The target is an HD domain-containing protein from Actinomycetes.

Target sequence: MRTLTLAEIETLARQAHAAQTDKAGRPYAEHLAAVAGGVERRGGTPDQIAAAWLHDAVEDDALSSDWLDSAPLTDTTKEIVRALTKRADESPQTYARRILDTPGARLVKEADLAHNADPARLAVLDEPTRTRLTAKYANMRALLGL

Starting binder sequence: SEESEVSEEIEELIRQIIIILARLEENPGDNPPYRLFMLAILLRRLFKALGRAHGHEREHEHRDHDHDH

Predicted complex (target, then binder):
């Protein structure tokens, strides 16, 4: 079977997350699109853009890991999505090391962090959540050398 | 209401799945990679919606998705 186009991957990712909202109540696909756009603006490859669309699909249980393994995607796209998927009981340090060790994953994670840490997006959250997430994103950026 | 919204979601998902299955049966060579992947997504959404309708829904435990707003 052929691999999917970016347009098809976008449509599939939007469907996979159709019932999901972010912490501010916005459709989750807005985050996915922003991350994909951020990857593109950073000069990302088609595989990295595809991985941006799919980066939370396994973590949020929108797709199974078995389905990702057999999906009509390039091996590079699958490897990046797997690297970005947090594992049970994994430290932030172990997670960051995997990203650094996976070609192309760091750029996708950078775009993800930039959208999550956008001051306008953080500003609409309650103060305890905003403080916690700000510290968390700063720590992840440091671990990735960003 | 939530019960009515979940029931409508289930009905819509079943309709979409039936359409995809009918197209796969009628023209199995027309874009199978995309249709099969979409079918998998819709089935997973349907099973989640059925779990909610039957009171078996579990809020996913706090995942470390703090990059998700």
């Amino acid at each position: 079977m052929r691999t999917l186009t970016l347009a098809e991957i976008e449509t599939l990712a939007r469907q996979a997350h159709a019932a999901q909202t972010d912490k501010a109540g916005r459709p989750y696909a807005e985050h996915l699109a922003a991350v994909a756009g951020g990857v593109e603006r950073r000069g990302g490859t088609p595989d990295q853009i595809a991985a941006a669309w799919l980066h939370d699909a396994v973590e949020d249980d929108a797709l199974s890991s078995d389905w990702l393994d057999s999906a009509p995607l390039t091996d590079t796209t699958k490897e990046i999505v797997r690297a970005l998927t947090k594992r049970a009981d994994e430290s932030p340090q172990t997670y960051a090391r995997r990203i650094l060790d996976t070609p192309g994953a760091r750029l996708v994670k950078e775009a993800d962090l930039a959208h999550n840490a956008d001051p306008a997006r953080l500003a609409v959250l309650d103060e305890p959540t905003r403080t916690r997430l700000t510290a968390k994103y700063a720590n992840m950026r440091a671990l990735l050398g960003l | 209401s939530e019960e009515s919204e979940v029931s409508e979601e289930i009905e819509e998902l079943i309709r979409q799945i039936i359409i995809i299955l009918a197209r796969l049966e009628e023209n199995p060579g027309d874009n199978p990679p995309y249709r099969l992947f979409m079918l998998a997504i819709l089935l997973r959404r349907l099973f989640k919606a059925l779990g909610r309708a039957h009171g078996h829904e579990r809020e996913h435990e706090h995942r470390d998705h703090d990059h998700d707003h």

All structures and binding changes described here were computed, not measured.

## Candidate 1: R44E

Binder Arg44, in the second helix, formed a salt bridge and a backbone hydrogen bond with target Asp61 and lay against Ala62, Leu63 and Ser64. Our model estimated that R44E left binding about the same, so the starting design remained the parent. Glu44 found no stable partner, which suggested that the salt bridge was dispensable.

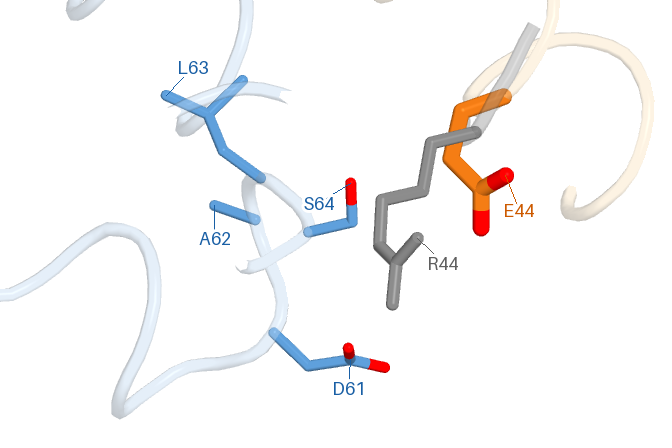
R44E beside target Asp61, Ala62, Leu63 and Ser64, with the old side chain gray, the new one orange and target residues blue. Here and below, any dashes link polar atoms that lie close in one sampled model; the text counts only contacts that most of the models share.

## Candidate 2: H65L

His65, in the binder's tail loop, only grazed target Glu59 and Lys136. H65L pushed predicted binding upward and became the parent. Leu65 merely brushed target Arg132 and Lys136, so its own contacts did not explain the gain. Elsewhere, binder Phe37 and Ile41 made new contacts with target Trp67, and binder Met38 reached target Thr11, so the benefit may have been indirect.

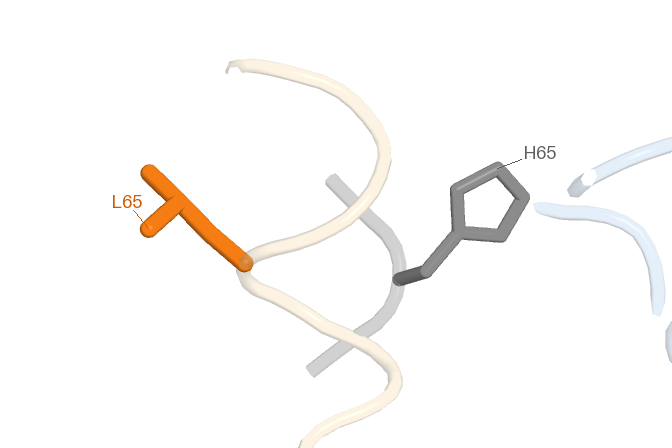
H65L, with the old binder overlaid on the new pose and no target residue near enough to draw.

## Candidate 3: Y34P

Binder Tyr34, early in the second helix, rested on target Leu4, Glu8 and Leu12. Our calculations indicated that Y34P disfavored complex formation, and it was dropped. Pro34 reached only Leu4, probably because its small ring could not cover the target helix as an aromatic ring did.

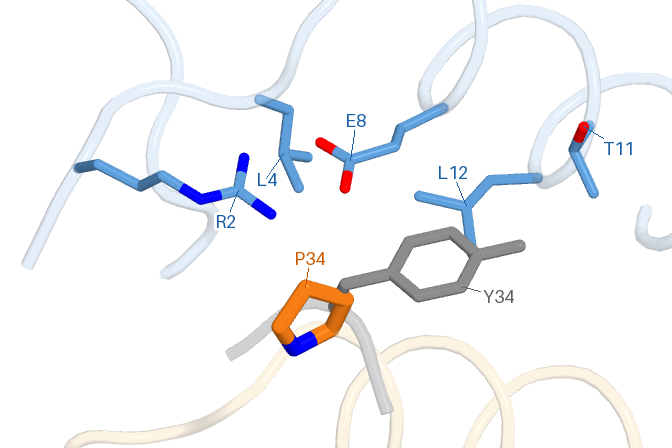
Y34P with target Leu4, Glu8, Thr11 and Leu12.

## Candidate 4: E26D+L65G+D66V

Glu26, in the binder's first helix, had no lasting target contact. In the tail, Leu65 skimmed target Arg132 and Lys136, while Asp66 held Lys136 through a salt bridge and a backbone hydrogen bond. In the E26D+L65G+D66V variant, the predicted interaction was weakened, and the parent stayed. Asp26 and Val66 engaged nothing, and Gly65 just brushed Arg132. A looser tail was a plausible cause, though no replacement could be singled out.

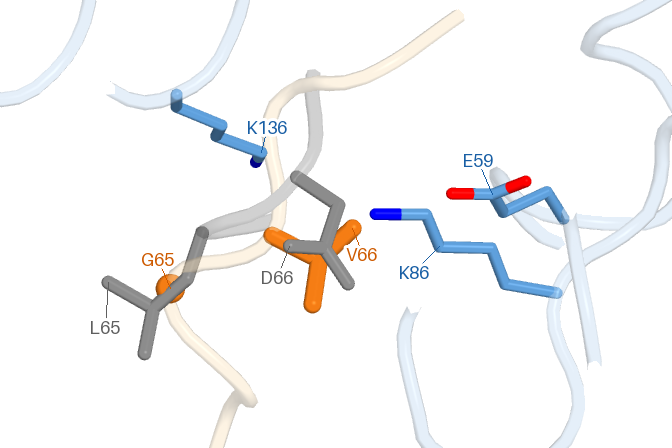
D66V and L65G with target Glu59, Lys86 and Lys136.

## Candidate 5: R63Q

Binder Arg63, also in the tail, had no consistent partner on the target. R63Q appeared to leave predicted affinity lower and was set aside. Gln63 gained a backbone hydrogen bond with target Lys23, but binder Phe37 lost its hydrogen bond to target Trp67 and binder Ile41 lost its packing there. That rearrangement may have outweighed the new bond.

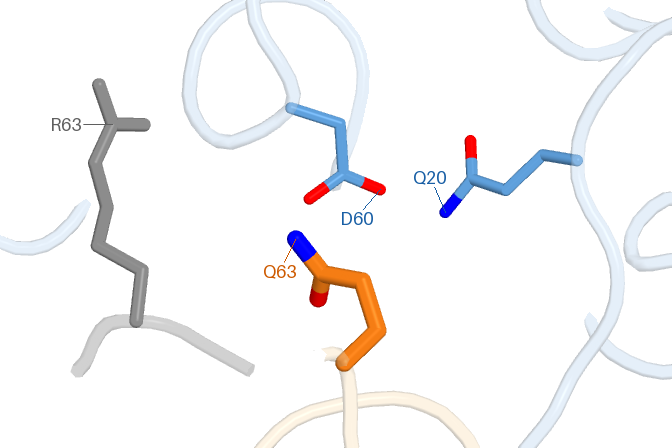
R63Q near target Gln20 and Asp60, with the old binder overlaid on the new pose.

## Candidate 6: F37L

Binder Phe37, in the second helix, sat against target Trp67, Ser70, Ala71 and Pro72, with a backbone hydrogen bond to Trp67. With F37L, the binder was predicted to be on par with the parent, which was retained. Leu37 kept the bond and most of the packing and also touched target Leu4, so this largely nonpolar patch apparently did not require an aromatic ring.

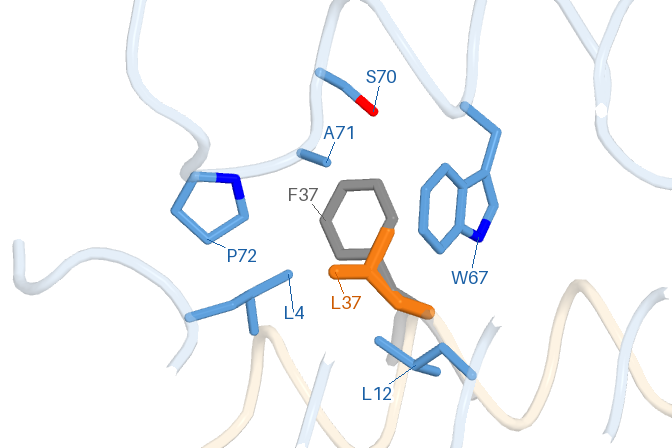
F37L among target Leu4, Trp67, Ala71 and Pro72.

## Candidate 7: M38L+L65N+D68Q

Binder Met38 lay across target Thr11, Leu12 and Gln15. Binder Leu65 was only lightly engaged, while Asp68 paired with target Lys23 and made a backbone hydrogen bond with Tyr137. Our model estimated that M38L+L65N+D68Q did not change binding appreciably, and it was not adopted. Leu38 kept Leu12 and Gln15, whereas Gln68 made only glancing contacts. A backbone hydrogen bond from Asn65 to target Lys136, plus salt bridges from binder Asp64 to target Arg132 and Lys136, may have compensated.

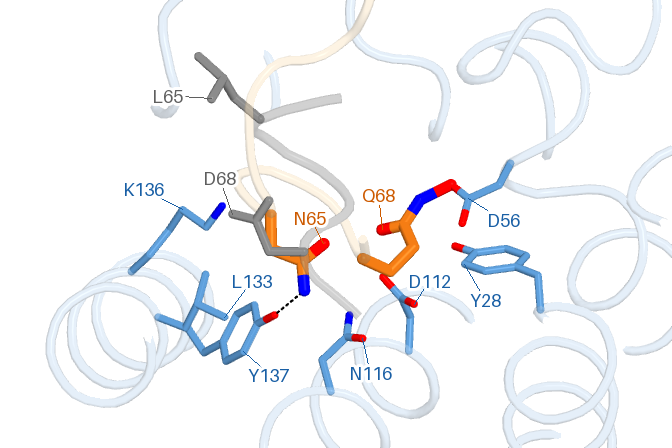
D68Q and L65N near target Tyr28, Asn116, Lys136 and Tyr137, with the old binder overlaid on the new pose.

## Candidate 8: Q16Y+R44H+D66Y

Gln16, in the binder's first helix, grazed target Gln15. Binder Arg44 and Asp66 formed salt bridges with target Asp61 and Lys136, respectively. Taken together, Q16Y+R44H+D66Y moved predicted binding essentially nowhere, and the parent stood. The pose shifted, with Tyr16 against Gln15, His44 hydrogen-bonded to Asp61, and Tyr66 on target Asn116, Arg121, Leu122 and Tyr137. The new contacts seemingly just balanced those given up.

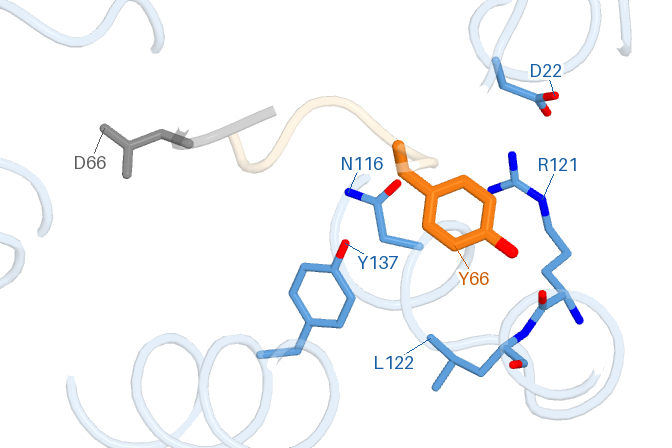
D66Y with target Asn116, Arg121, Leu122 and Tyr137, with the old binder overlaid on the new pose.

## Candidate 9: L42I+R44L+R52K

In the binder's second helix, Leu42 and Arg52 lightly touched target Gln15 and Ala19, respectively, while Arg44 bonded to target Asp61. Our calculations indicated that L42I+R44L+R52K disfavored the complex, so it was discarded. Ile42 still grazed Gln15, Lys52 had no partner, and Leu44 touched only target Leu63. Binder Lys48 also lost its salt bridge to Asp61, and binder Arg45 its bond to the Gln15 backbone. Since R44E had been tolerated, these combined polar losses were a likelier cause than the loss of Arg44 alone.

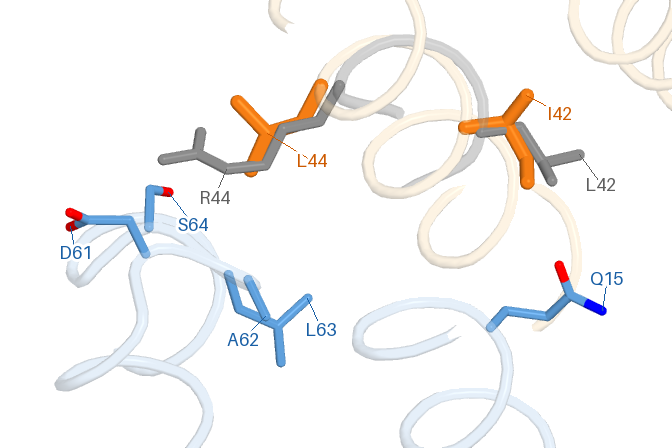
R44L and L42I with target Gln15, Asp61 and Leu63.

## Candidate 10: M38N+D66E+H69N

Binder Met38 covered target Thr11, Leu12 and Gln15, Asp66 held target Lys136, and the terminal His69 skimmed several residues, including target His31 and Asp112. In the M38N+D66E+H69N variant, the modelled interaction was greatly weakened, and the parent was kept. The binder took a different pose, with Asn38 bonded to target Arg41 and both new tail residues unengaged. Putting a short polar group where Leu12 had been covered may have unseated the helix, but that replacement was not tested alone.

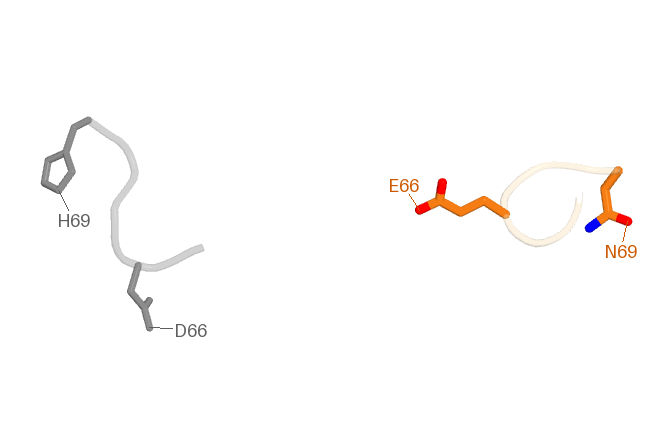
H69N and D66E, with the old binder overlaid on the new pose and no target residue near enough to draw.

## Candidate 11: F37V

Binder Phe37 occupied the patch running from target Trp67 to Pro72. F37V seemed to leave predicted affinity far lower and was rejected. Val37 touched target Leu12, Trp67 and Pro72 but lacked the backbone hydrogen bond, and binder Ile41 came off Trp67. Valine branches next to the backbone and suits helices less well than leucine, which may have disturbed how this helix sat.

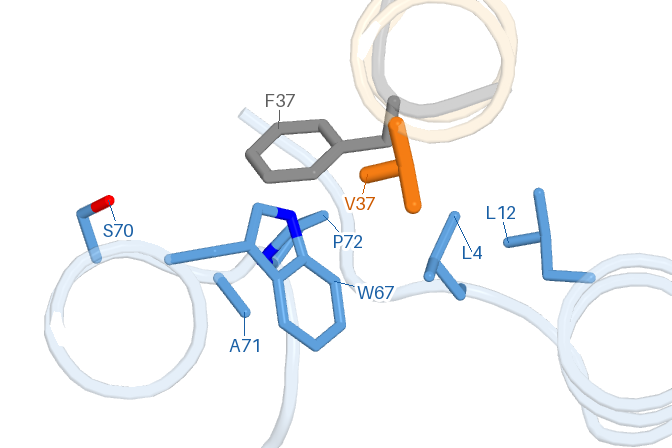
F37V among target Leu12, Trp67 and Pro72.

## Candidate 12: F37A+R63K+D64E

Binder Phe37 packed around target Trp67, Arg63 had no regular partner, and Asp64 sat near the like-charged target Asp60. The F37A+R63K+D64E binder was predicted to roughly match the parent and was not carried forward. Ala37 touched target Leu12 and Trp67 and kept the backbone hydrogen bond, while Lys63 and Glu64 grazed target Glu59 and Lys23, respectively. Unless the tail replacements masked a cost, valine's problem had been its shape rather than its small size.

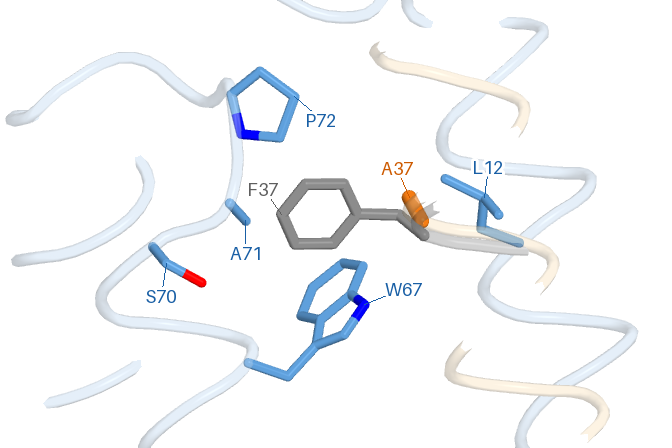
F37A with target Leu12, Trp67 and Pro72.

## Candidate 13: D66V

Binder Asp66 was tied to target Lys136 by a salt bridge and a backbone hydrogen bond. Our model estimated that D66V made little difference to binding, so the parent was unchanged. Val66 settled against target Asn116, Arg121, Leu122, Leu133 and Tyr137, apparently trading charge pairing for packing. D66V alone therefore did not account for the decline in candidate 4.

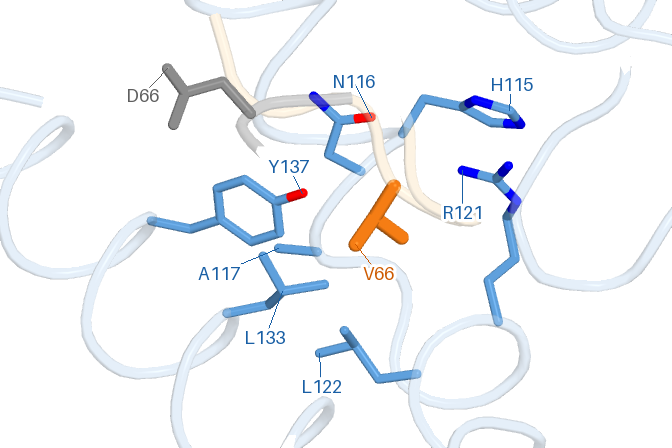
D66V near target Asn116, Leu122, Leu133 and Tyr137, with the old binder overlaid on the new pose.

## Candidate 14: Y34F+F37A+R44H

Along the binder's second helix, Tyr34 contacted target Leu4, Glu8 and Leu12, Phe37 covered the Trp67 patch, and Arg44 paired with Asp61. Y34F+F37A+R44H drove predicted binding upward and became the new parent. Phe34 lay on target Glu8, Thr11 and Leu12, Ala37 fitted against Leu12 and Trp67, and His44 hydrogen-bonded to both the side chain and backbone of Asp61. Binder Leu42 and Arg45 gained packing on target Gln15 and Ala16, respectively. Smaller side chains may have let the helix seat more snugly, but no single replacement could be credited.

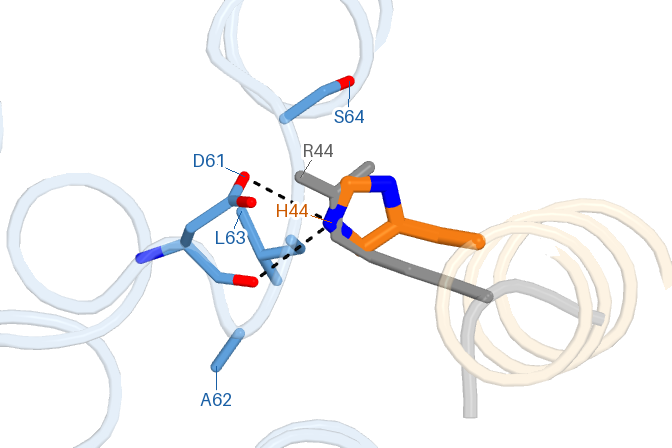
R44H with target Asp61, Ala62, Leu63 and Ser64.

## Candidate 15: R23A+I41V+D68S

Binder Arg23, in the first helix, had no settled target contact, while Ile41 nestled among target Leu12, Gln15, Ala16, Leu63 and Trp67. Binder Asp68 formed salt bridges with target Lys86, Lys109 and Lys136, though close to the like-charged Asp112. Our calculations indicated that R23A+I41V+D68S was about neutral toward complex formation, and the parent remained. The pose shifted, Ala23 stayed unengaged, Val41 lost only Leu12, and Ser68 just brushed target Lys23. The tail's salt bridges thus seemed to contribute little overall.

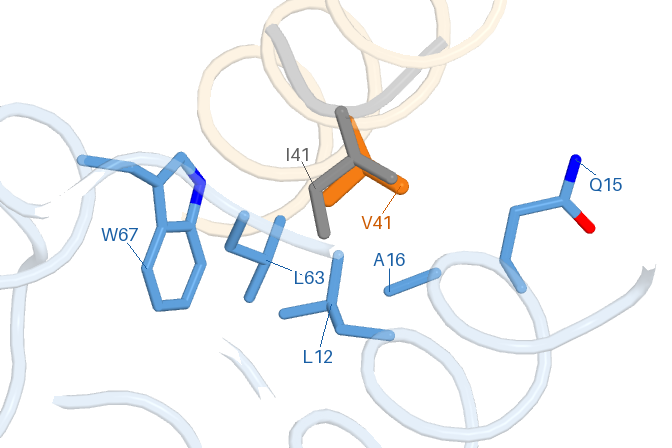
I41V among target Leu12, Gln15, Ala16, Leu63 and Trp67.

## Candidate 16: F34P

Binder Phe34 rested on target Glu8, Thr11 and Leu12. In the F34P variant, the predicted interaction was sharply weakened, and it was dropped. Pro34 touched only target Leu4 and Glu8, and binder Asn31 lost its hydrogen bonds to target Arg2 and Glu8. As with Y34P, proline gave up the contact with Leu12, and its rigid backbone may also have displaced the preceding loop.

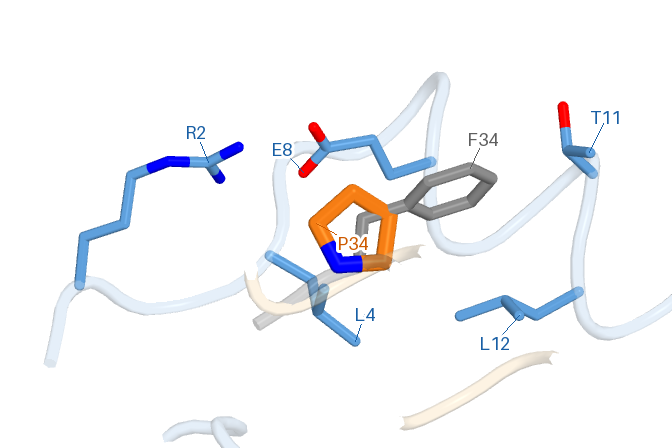
F34P with target Arg2, Leu4, Glu8, Thr11 and Leu12.

## Candidate 17: A37W

Binder Ala37 sat against target Leu12 and Trp67. A37W appeared to leave computed affinity much lower, so alanine stayed. Trp37 kept the backbone hydrogen bond and reached target Ser70, Ala71 and Pro72, as phenylalanine had. However, binder Asn31 lost its bonds to target Arg2 and Glu8, and binder Arg45 left target Ala16. The larger ring probably wedged the helix out of position.

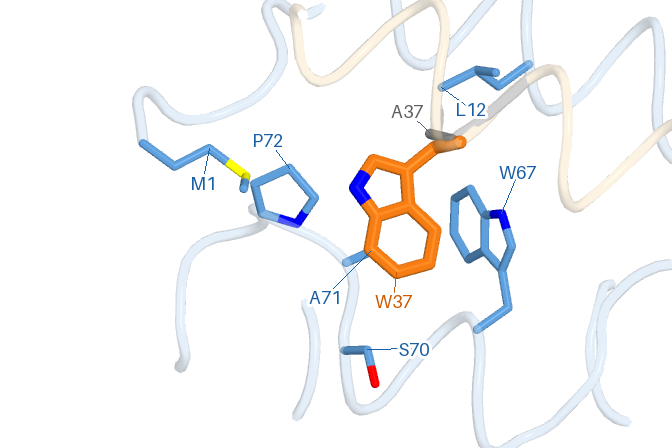
A37W among target Leu12, Trp67, Ser70, Ala71 and Pro72.

## Candidate 18: I41V+D66V+H67R

Binder Ile41 bridged target Leu12, Gln15, Ala16, Leu63 and Trp67. In the tail, Asp66 had a backbone hydrogen bond with target Lys136, which His67 also grazed. With I41V+D66V+H67R, the binder was predicted to be level with the parent, which was kept. Val41 again gave up only Leu12, Val66 brushed target Lys23, and Arg67 bonded with Lys23 and paired with target Glu59. The tail seemed once more to have exchanged partners without net gain.

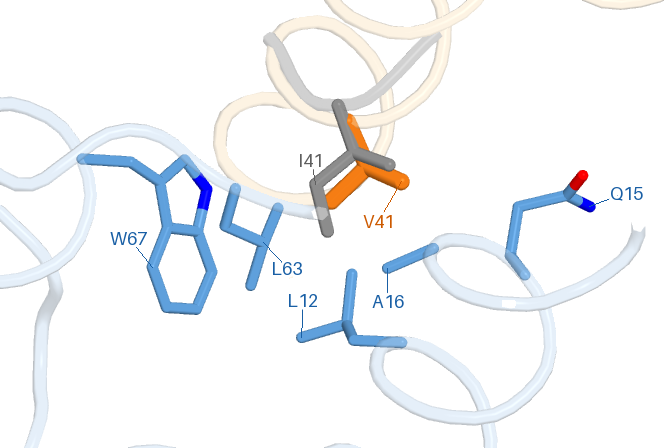
I41V with target Leu12, Gln15, Ala16, Leu63 and Trp67.

## The final design and what the predictions favored

The best design was candidate 14, which carried Y34F+F37A+R44H+H65L. It was predicted to bind far better than the start, with a confidently modelled interface.

Final binder sequence: SEESEVSEEIEELIRQIIIILARLEENPGDNPPFRLAMLAILLHRLFKALGRAHGHEREHEHRDLDHDH

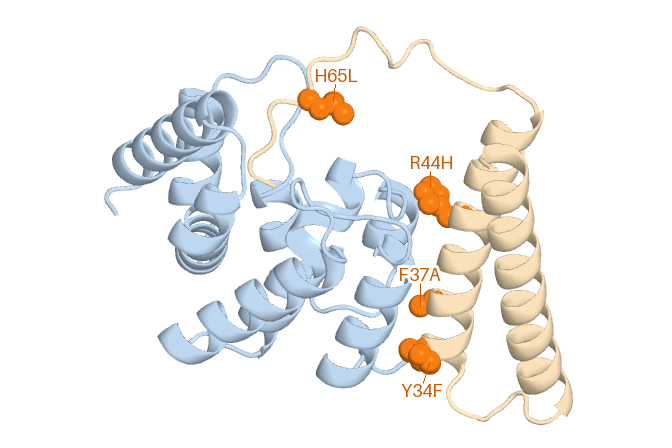
The final complex, with the target pale blue, the binder pale orange and side chains that differ from the start as orange spheres.

The predictions favored a binder helix laid across target Leu12, Gln15, Leu63 and Trp67. Binder position 34 preferred an aromatic ring over target Leu12, and proline there lowered predicted binding in both parents. Position 37 accepted alanine, leucine or phenylalanine against target Trp67, but valine and tryptophan were strongly disfavored. Nonpolar side chains suited binder positions 38 (methionine or leucine) and 41 (isoleucine or valine), while asparagine at 38 was suspect, on evidence from combined replacements.

At the ends of this surface, the best model had binder Asn31 bonded to target Arg2 and Glu8, and binder His44 and Lys48 bonded to target Asp61. Position 44 did not need a positive charge. The tail changed partners readily, and its individual salt bridges appeared expendable, although H65L raised predicted binding and R63Q lowered it. Overall, the predictions favored keeping the helix well seated over adding bulk or extra tail contacts.